# Side-chain changes in a minibinder against a DUF1149 family protein

The target is a DUF1149 family protein.

Target sequence: MDFEKQTPVTVQSFHYDLVDEGVAAKSEVNPGIRKLDVSGDDEHSEEEGSYYDVAVFFDVIPAPAEFEVSGAIHQIVQIKNYHGDGTDISNADWQLLSRPLVEYIETLTYEVTQVTFDKPVNLNFKAEF

Starting binder sequence: HRVLRPVYDYYISPVAVIPLSDDPEDAILVFEFQDDNGKVIGKKVVDPDGNAETVWFRKPRRLR

The two are predicted to dock like this:
């Protein structure tokens, strides 16, 4: 899959909270996509592909439980020669689309934990994306 | 920077691949539809023959 980033990665929300010991771990990292309407926009031709809002919704409590990070992160892309609804995108292509967003979540978590715990935490989201 | 509007008020998320055999194409694909807050408002299941069924827990809104 070939795609062109139309925006930088944009954080809609990022929440960091301390959690009590004994809180169950969770690792919810949910990529999503939706098609954008460019009708009436001369600067966004669909001739080479449609435009999409790629999002990752996340809610993570690592084990052992010390904190929770949650929120939503987005990026607009043009997917070359693609006009579908997103249900025919392969797992490998989902990883390519979501990787920049997931990496930014890892970066933000690393930076926040470095200044709150005196030890950085790298979540290291795996290729299950 | 947001000149572009979504067509509908939801995202489509792949959530499961359920294999039916050792053939990677012989699988059930499961998708969820989520609102802007990540709440699931629908589900789509696609069988290996490409037949799809969609169930909406809330009606999607066209934003056009």
């Amino acid at each position: 899959m070939d795609f062109e980033k139309q925006t930088p990665v944009t954080v809609q929300s990022f929440h960091y909270d301390l959690v009590d010991e004994g809180v169950a771990a969770k690792s919810e990292v949910n990529p999503g996509i939706r098609k954008l309407d460019v009708s009436g926009d001369d600067e966004h031709s669909e001739e080479e592909g449609s435009y999409y809002d790629v999002a990752v919704f996340f809610d993570v409590i690592p084990a052992p439980a010390e904190f929770e990070v949650s929120g939503a992160i987005h990026q607009i892309v043009q997917i070359k020669n693609y006009h579908g609804d997103g249900t025919d995108i392969s797992n490998a292509d989902w990883q390519l689309l979501s990787r920049p967003l997931v990496e930014y979540i890892e970066t933000l978590t690393y930076e926040v934990t470095q200044v709150t715990f005196d030890k950085p935490v790298n979540l290291n989201f795996k290729a299950e994306f | 920077h947001r000149v572009l509007r979504p067509v509908y008020d939801y995202y489509i998320s792949p959530v499961a691949v359920i294999p039916l055999s050792d053939d990677p194409e012989d699988a059930i694909l499961v998708f969820e539809f989520q609102d802007d807050n990540g709440k699931v408002i629908g589900k789509k299941v696609v069988d290996p023959d490409g037949n799809a069924e969609t169930v909406w827990f809330r009606k999607p809104r066209r934003l056009r």

All structures and binding effects described here are computed predictions; none has been measured.

## Design 1: I12Q

Binder I12, in strand 2, pairs its backbone with target I33 and rests against target D85. With glutamine here, predicted binding is weaker than for the starting design. The variant cannot be placed reliably on the target, so I can only infer that isoleucine's nonpolar, strand-favoring side chain supports the pairing. I12 stays.

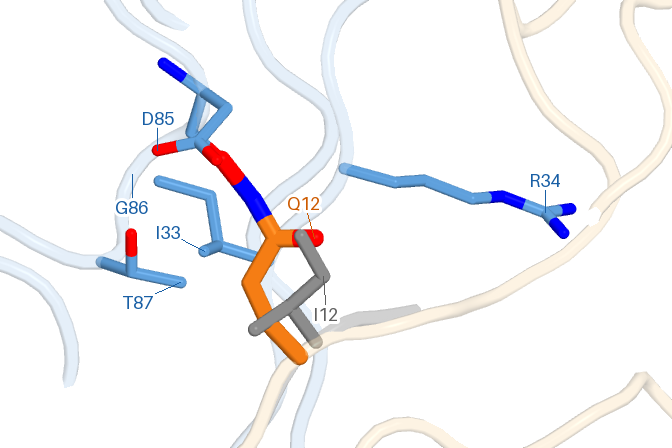
I12Q near target I33, D85 and T87, with the old side chain gray, the new one orange and target residues blue. Each close-up shows one of several predicted models, with close polar atoms joined by dashes; the description keeps to bonds found in a majority of the models.

## Design 2: D36R

This mutation reverses the charge of binder D36, a loop residue that forms a salt bridge with target R34. Predicted binding is essentially unchanged, and D36 is retained. The arginine makes a backbone hydrogen bond to target Q12, while binder D9 takes over the bridge to target R34, which may offset the loss.

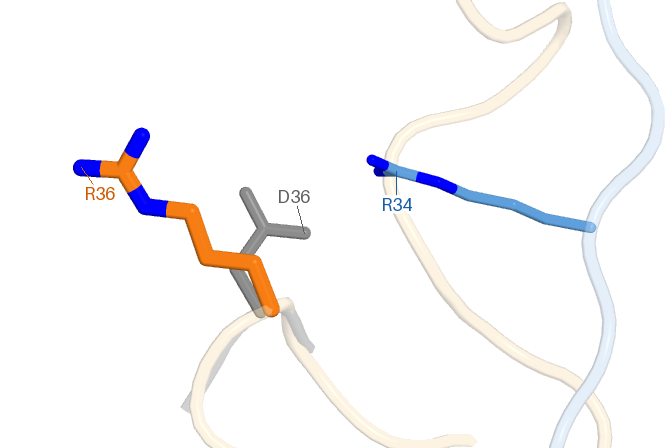
D36R beside target R34.

## Design 3: F31N

In binder strand 3, F31 lies against target T87. The asparagine variant is a far poorer predicted binder than the start and is dropped. No dependable bound arrangement emerges. A small amide probably cannot replace the ring's nonpolar bulk, whether at the interface or within the binder's own fold.

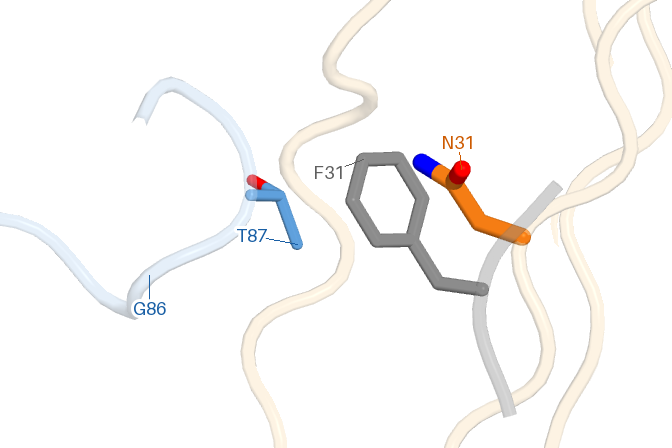
F31N laid onto the earlier design's pose, near target G86 and T87.

## Design 4: P14A

Binder P14, in strand 2, touches W94 on a target helix. Changing it to alanine is predicted to weaken binding, so the start remains the best design so far. The modelled placement is too uncertain to read contacts from, but a methyl group may be too small to cover that tryptophan.

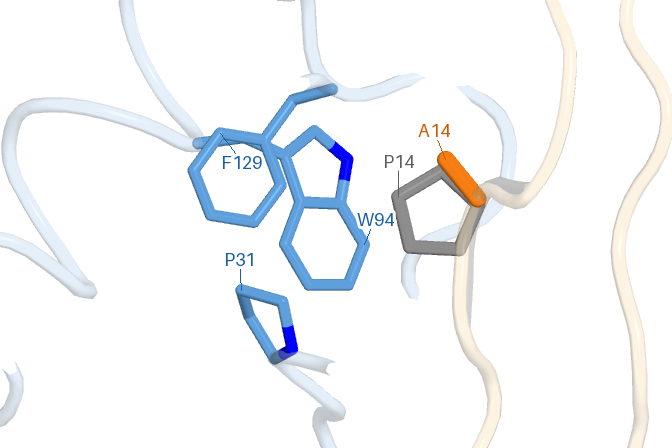
P14A with target P31, W94 and F129.

## Design 5: D9N

Binder loop residue D9 only grazes target R34. Neutralizing it to asparagine leaves predicted binding about level, and the mutation is not kept. N9 grazes the same arginine, which suggests this charge contributes little. Elsewhere, binder Q34 meets target F57, while binder K44 loses target D85 and T87.

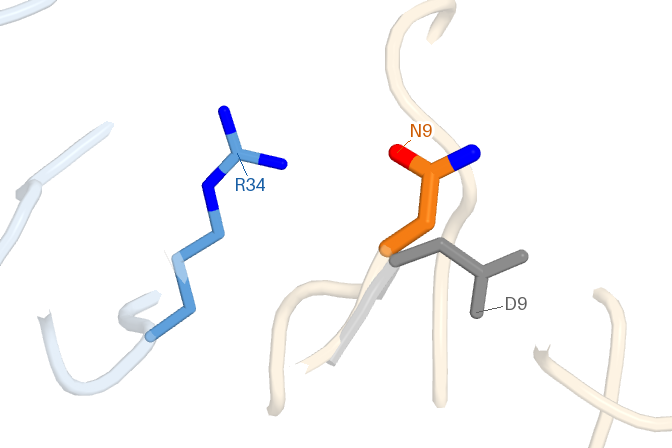
D9N next to target R34.

## Design 6: P6W

Tryptophan replaces binder P6, which sits in strand 1 against target R34 and L36. The result is a comparable predicted binder, so proline stays. W6 keeps those neighbors and reaches target D53, but binder L4 comes away from target V38 and H44. The larger ring seems to trade packing in one place for packing in another.

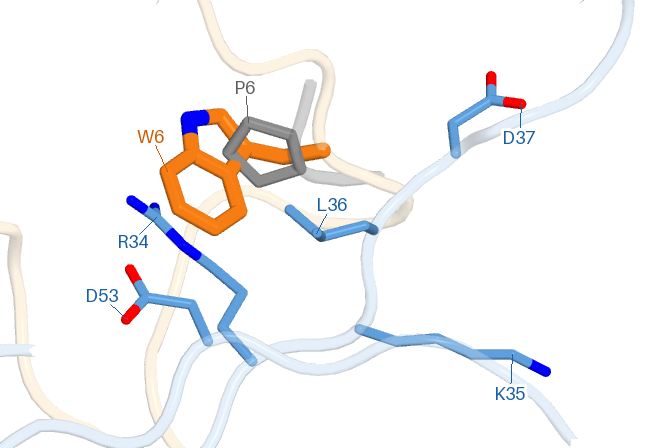
P6W among target R34, L36 and D53.

## Design 7: Y11K

Binder Y11, in strand 2, covers target G32, I33, R34, D53, A55, F57 and H74, and hydrogen-bonds to R34, D53 and H74. Substituting lysine makes little difference to predicted binding and is not carried forward. K11 touches only target R34 and F57. New backbone hydrogen bonds from binder Y8 and Y10 to target R34 may compensate for the smaller footprint.

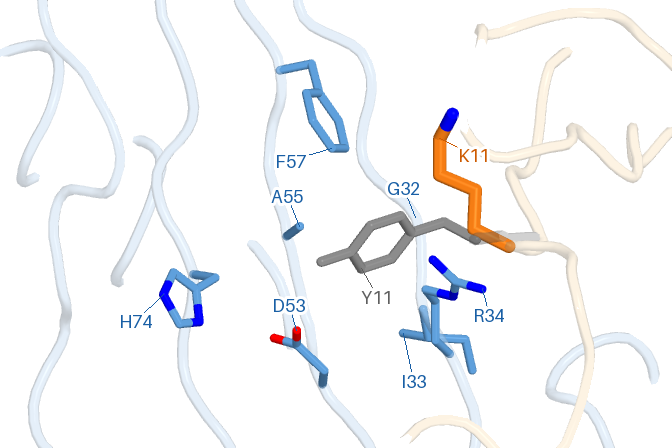
Y11K over target R34, D53, F57 and H74.

## Design 8: Y11W

The same binder tyrosine, with its broad footprint and hydrogen bonds on the target sheet, now becomes tryptophan. This is predicted to strengthen binding, making Y11W the best design so far.

W11 covers target G32, I33, R34, D53, A55 and F57, giving up target H74 and the tyrosine's hydrogen bonds. I infer that burying a wide aromatic face is worth more here than those polar contacts. At the binder's N terminus, H1 and R2 also gain hydrogen bonds to target D41 and Q6, respectively.

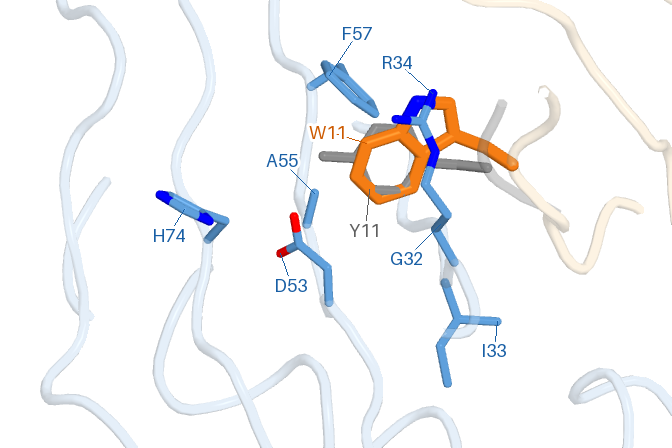
Y11W over target G32, R34, D53, A55 and F57.

## Design 9: P14L

In the Y11W background, binder P14 contacts target P31 and W94. With leucine in its place, the design is a better predicted binder, and Y11W/P14L goes forward.

L14 retains both contacts and adds a backbone hydrogen bond with target P31. Proline has no backbone NH to donate, so replacing it can extend the strand pairing. Alanine also offers that NH yet fared poorly, so leucine's larger nonpolar side chain probably matters too.

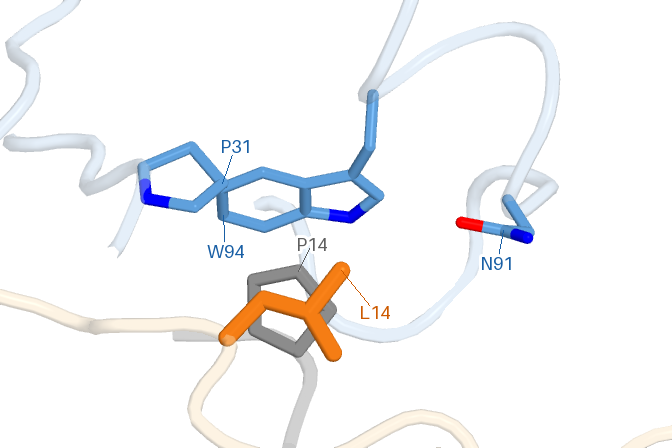
P14L with target P31, N91 and W94.

## Design 10: A52S

Binder A52, in strand 5, has no persistent contact with the target. Serine there has no appreciable effect on predicted binding and is left out. It makes no lasting contact either, which likely explains the indifference, although the model loses binder L14's packing with target P31 and binder R64's salt bridge to target D37.

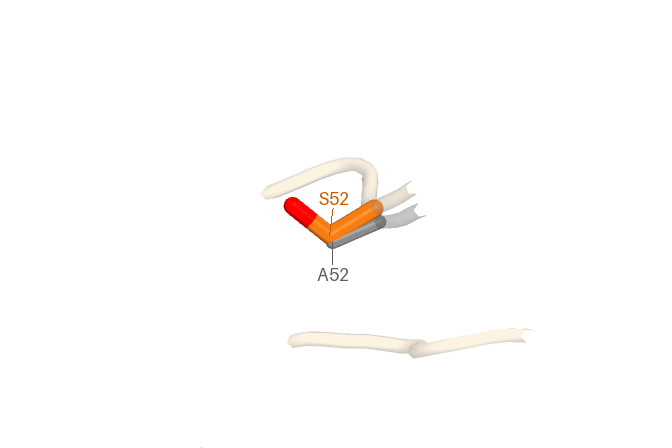
A52S, with no target residue close enough to draw.

## Design 11: V15S

Binder V15, in strand 2, just brushes target N30. Mutation to serine is predicted to diminish binding, so Y11W/P14L remains the best design so far. S15 has no stable target partner, and neighboring binder L14 loses its packing against target P31. Valine's own contact hardly explains this; more likely it holds the strand in shape better than a small, polar serine does.

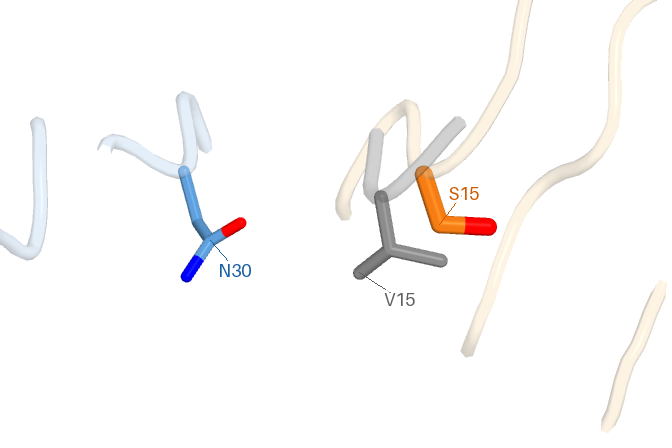
V15S near target N30.

## Design 12: S13V

Binder S13, also in strand 2, makes only glancing contact with target P31, G32 and F57. When it becomes valine, predicted binding is stronger, and Y11W/S13V/P14L is the best design so far.

V13 nestles against target N30 and F57. A beta-branched, nonpolar residue suits a strand and plausibly fills space beside the phenyl ring that serine leaves open. Binder P24 and E25 also pick up hydrogen bonds to target N91.

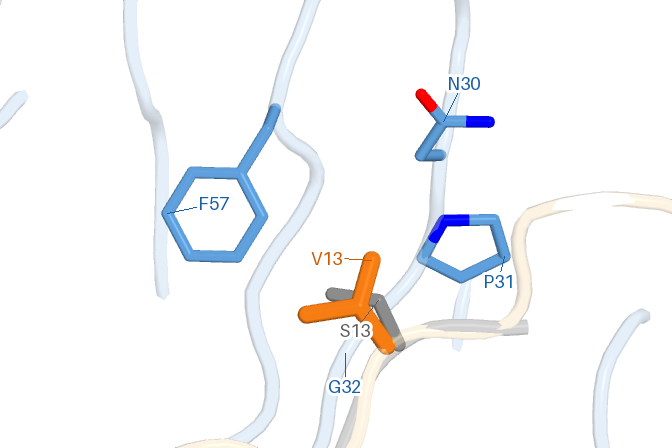
S13V among target N30, P31, G32 and F57.

## Design 13: L14M

Binder L14 now makes backbone hydrogen bonds to target N30 and P31, with its side chain against target P31 and W94. Methionine gives a similar predicted binder, and leucine is kept. M14 reproduces all these contacts, suggesting that another nonpolar chain of similar size serves equally well, even though binder P24 and E25 lose their hydrogen bonds to target N91.

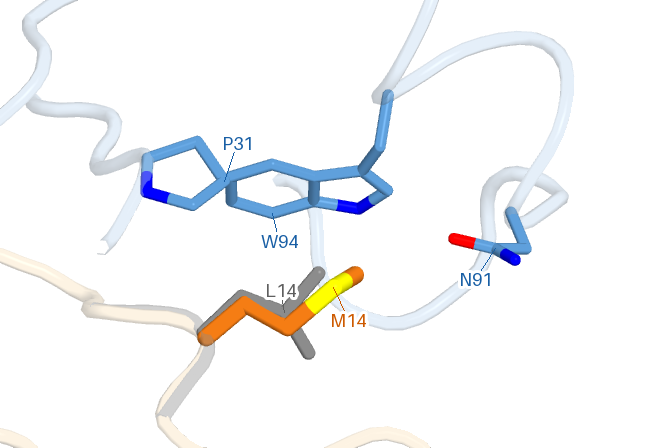
L14M with target P31, N91 and W94.

## Design 14: A52S

Binder A52, still without a regular target partner, is changed to serine in the background that includes V13. Predicted binding holds steady, and alanine stays. S52 does not engage the target, and a salt bridge regained between binder R64 and target D37 brings no evident advantage.

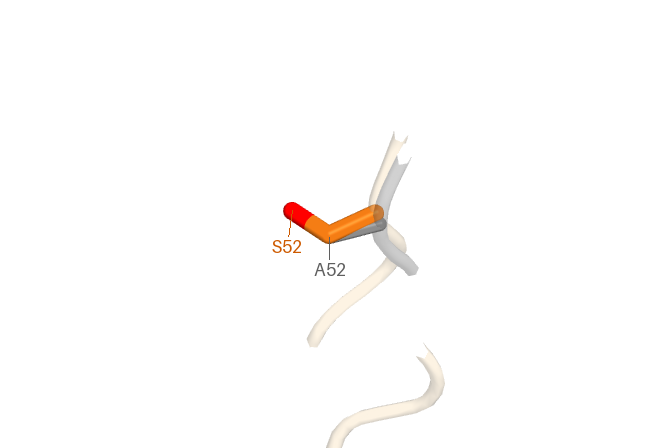
A52S on the binder, with no target residue within drawing range.

## Design 15: W11Q

Glutamine replaces binder W11, which spreads over target G32, I33, R34, D53, A55 and F57. This is a poorer predicted binder than the best design so far and is set aside. Like lysine earlier, Q11 reaches only target R34 and F57, consistent with a slim chain giving up the indole's advantage in coverage. Binder R2 and V3 lose hydrogen bonds to the target as well.

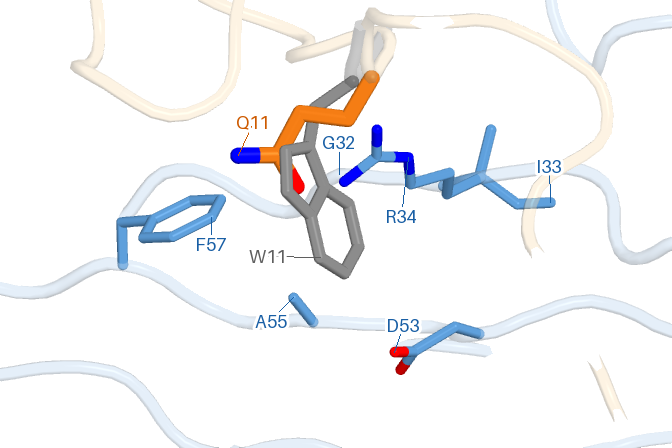
W11Q over target G32, R34, D53, A55 and F57.

## Design 16: V15K

Binder V15, lightly touching target N30, becomes lysine. Predicted binding scarcely moves, so valine remains. K15 both lies along target N30 and hydrogen-bonds to it. Those contacts, which serine did not make, may repay whatever strand support is lost with valine.

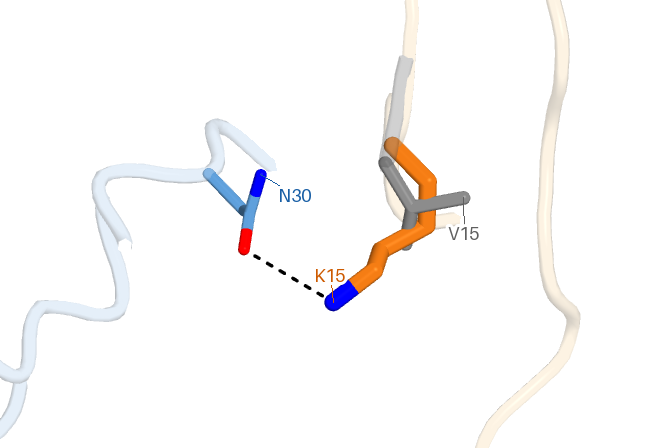
V15K near target N30.

## Design 17: L14Y

Tyrosine takes the place of binder L14, whose backbone bonds to target N30 and P31 and whose side chain meets target P31 and W94. The mutation is predicted to weaken binding and is not adopted.

Y14 preserves those contacts and adds packing and a hydrogen bond with target N91, while binder P24 and E25 lose their hold on that residue. Methionine shed the same loop hydrogen bonds without penalty, so I suspect the bulky, rigid ring itself fits less comfortably.

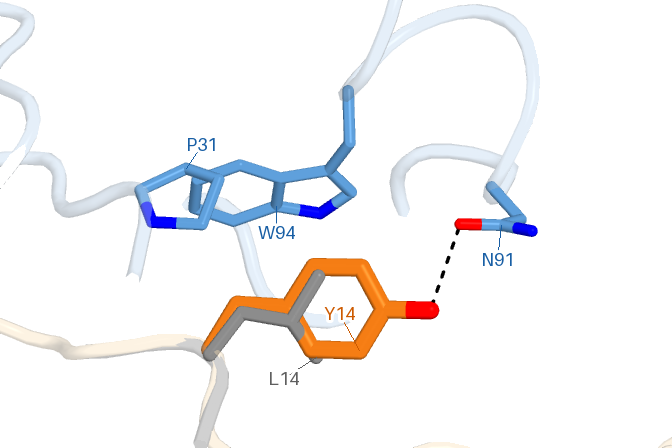
L14Y with target P31, N91 and W94.

## Design 18: V7Q

Binder loop residue V7 pairs its backbone with target K35 and touches target K35, L36 and D37. With glutamine, predicted binding is much the same, and valine is retained. Q7 keeps the pairing and exchanges contact with target L36 for a hydrogen bond to target D37, apparently an even trade.

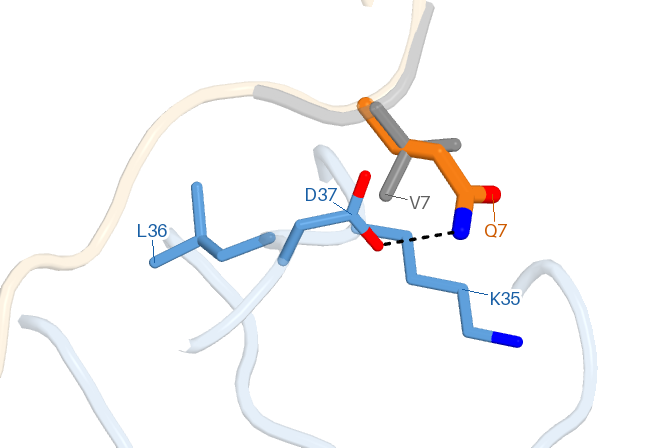
V7Q alongside target K35, L36 and D37.

## What the target wants from a binder

The best design overall is design 12, Y11W/S13V/P14L, a far better predicted binder than the start, with a confidently modelled interface.

Final binder sequence: HRVLRPVYDYWIVLVAVIPLSDDPEDAILVFEFQDDNGKVIGKKVVDPDGNAETVWFRKPRRLR

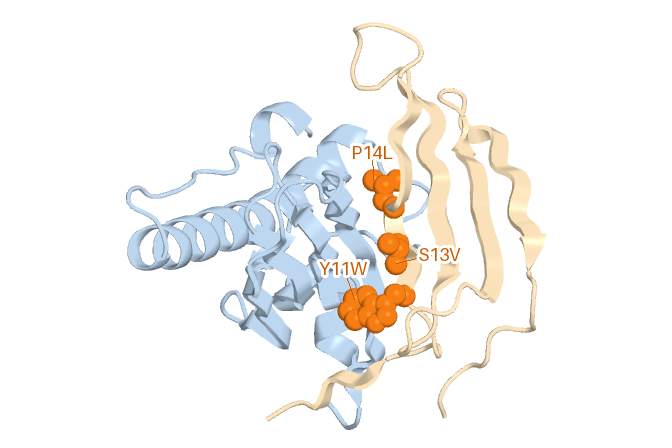
The whole final complex, with the target pale blue, the binder pale orange and the Y11W/S13V/P14L side chains as orange spheres.

The predictions favor a binder whose backbone pairs along target residues 31 to 39, through binder V3, R5, V7, I12 and L14, with well-fitted nonpolar side chains on strand 2. They prefer tryptophan at binder position 11 over the target sheet, isoleucine at 12, valine at 13 beside target F57, and leucine or methionine at 14 against target W94. Binder position 15 accepts valine or lysine. Binder F31, which meets target T87 and W94 in the final model, is worth preserving.

The changes to avoid, on predicted binding, are glutamine at binder position 11 or 12, alanine or tyrosine at 14, serine at 15 and especially asparagine at 31. The mutations tried at binder positions 6, 7, 9, 36 and 52 matter little. Overall, the models reward continuous strand pairing and nonpolar packing of suitable size more than extra side-chain hydrogen bonds or salt bridges.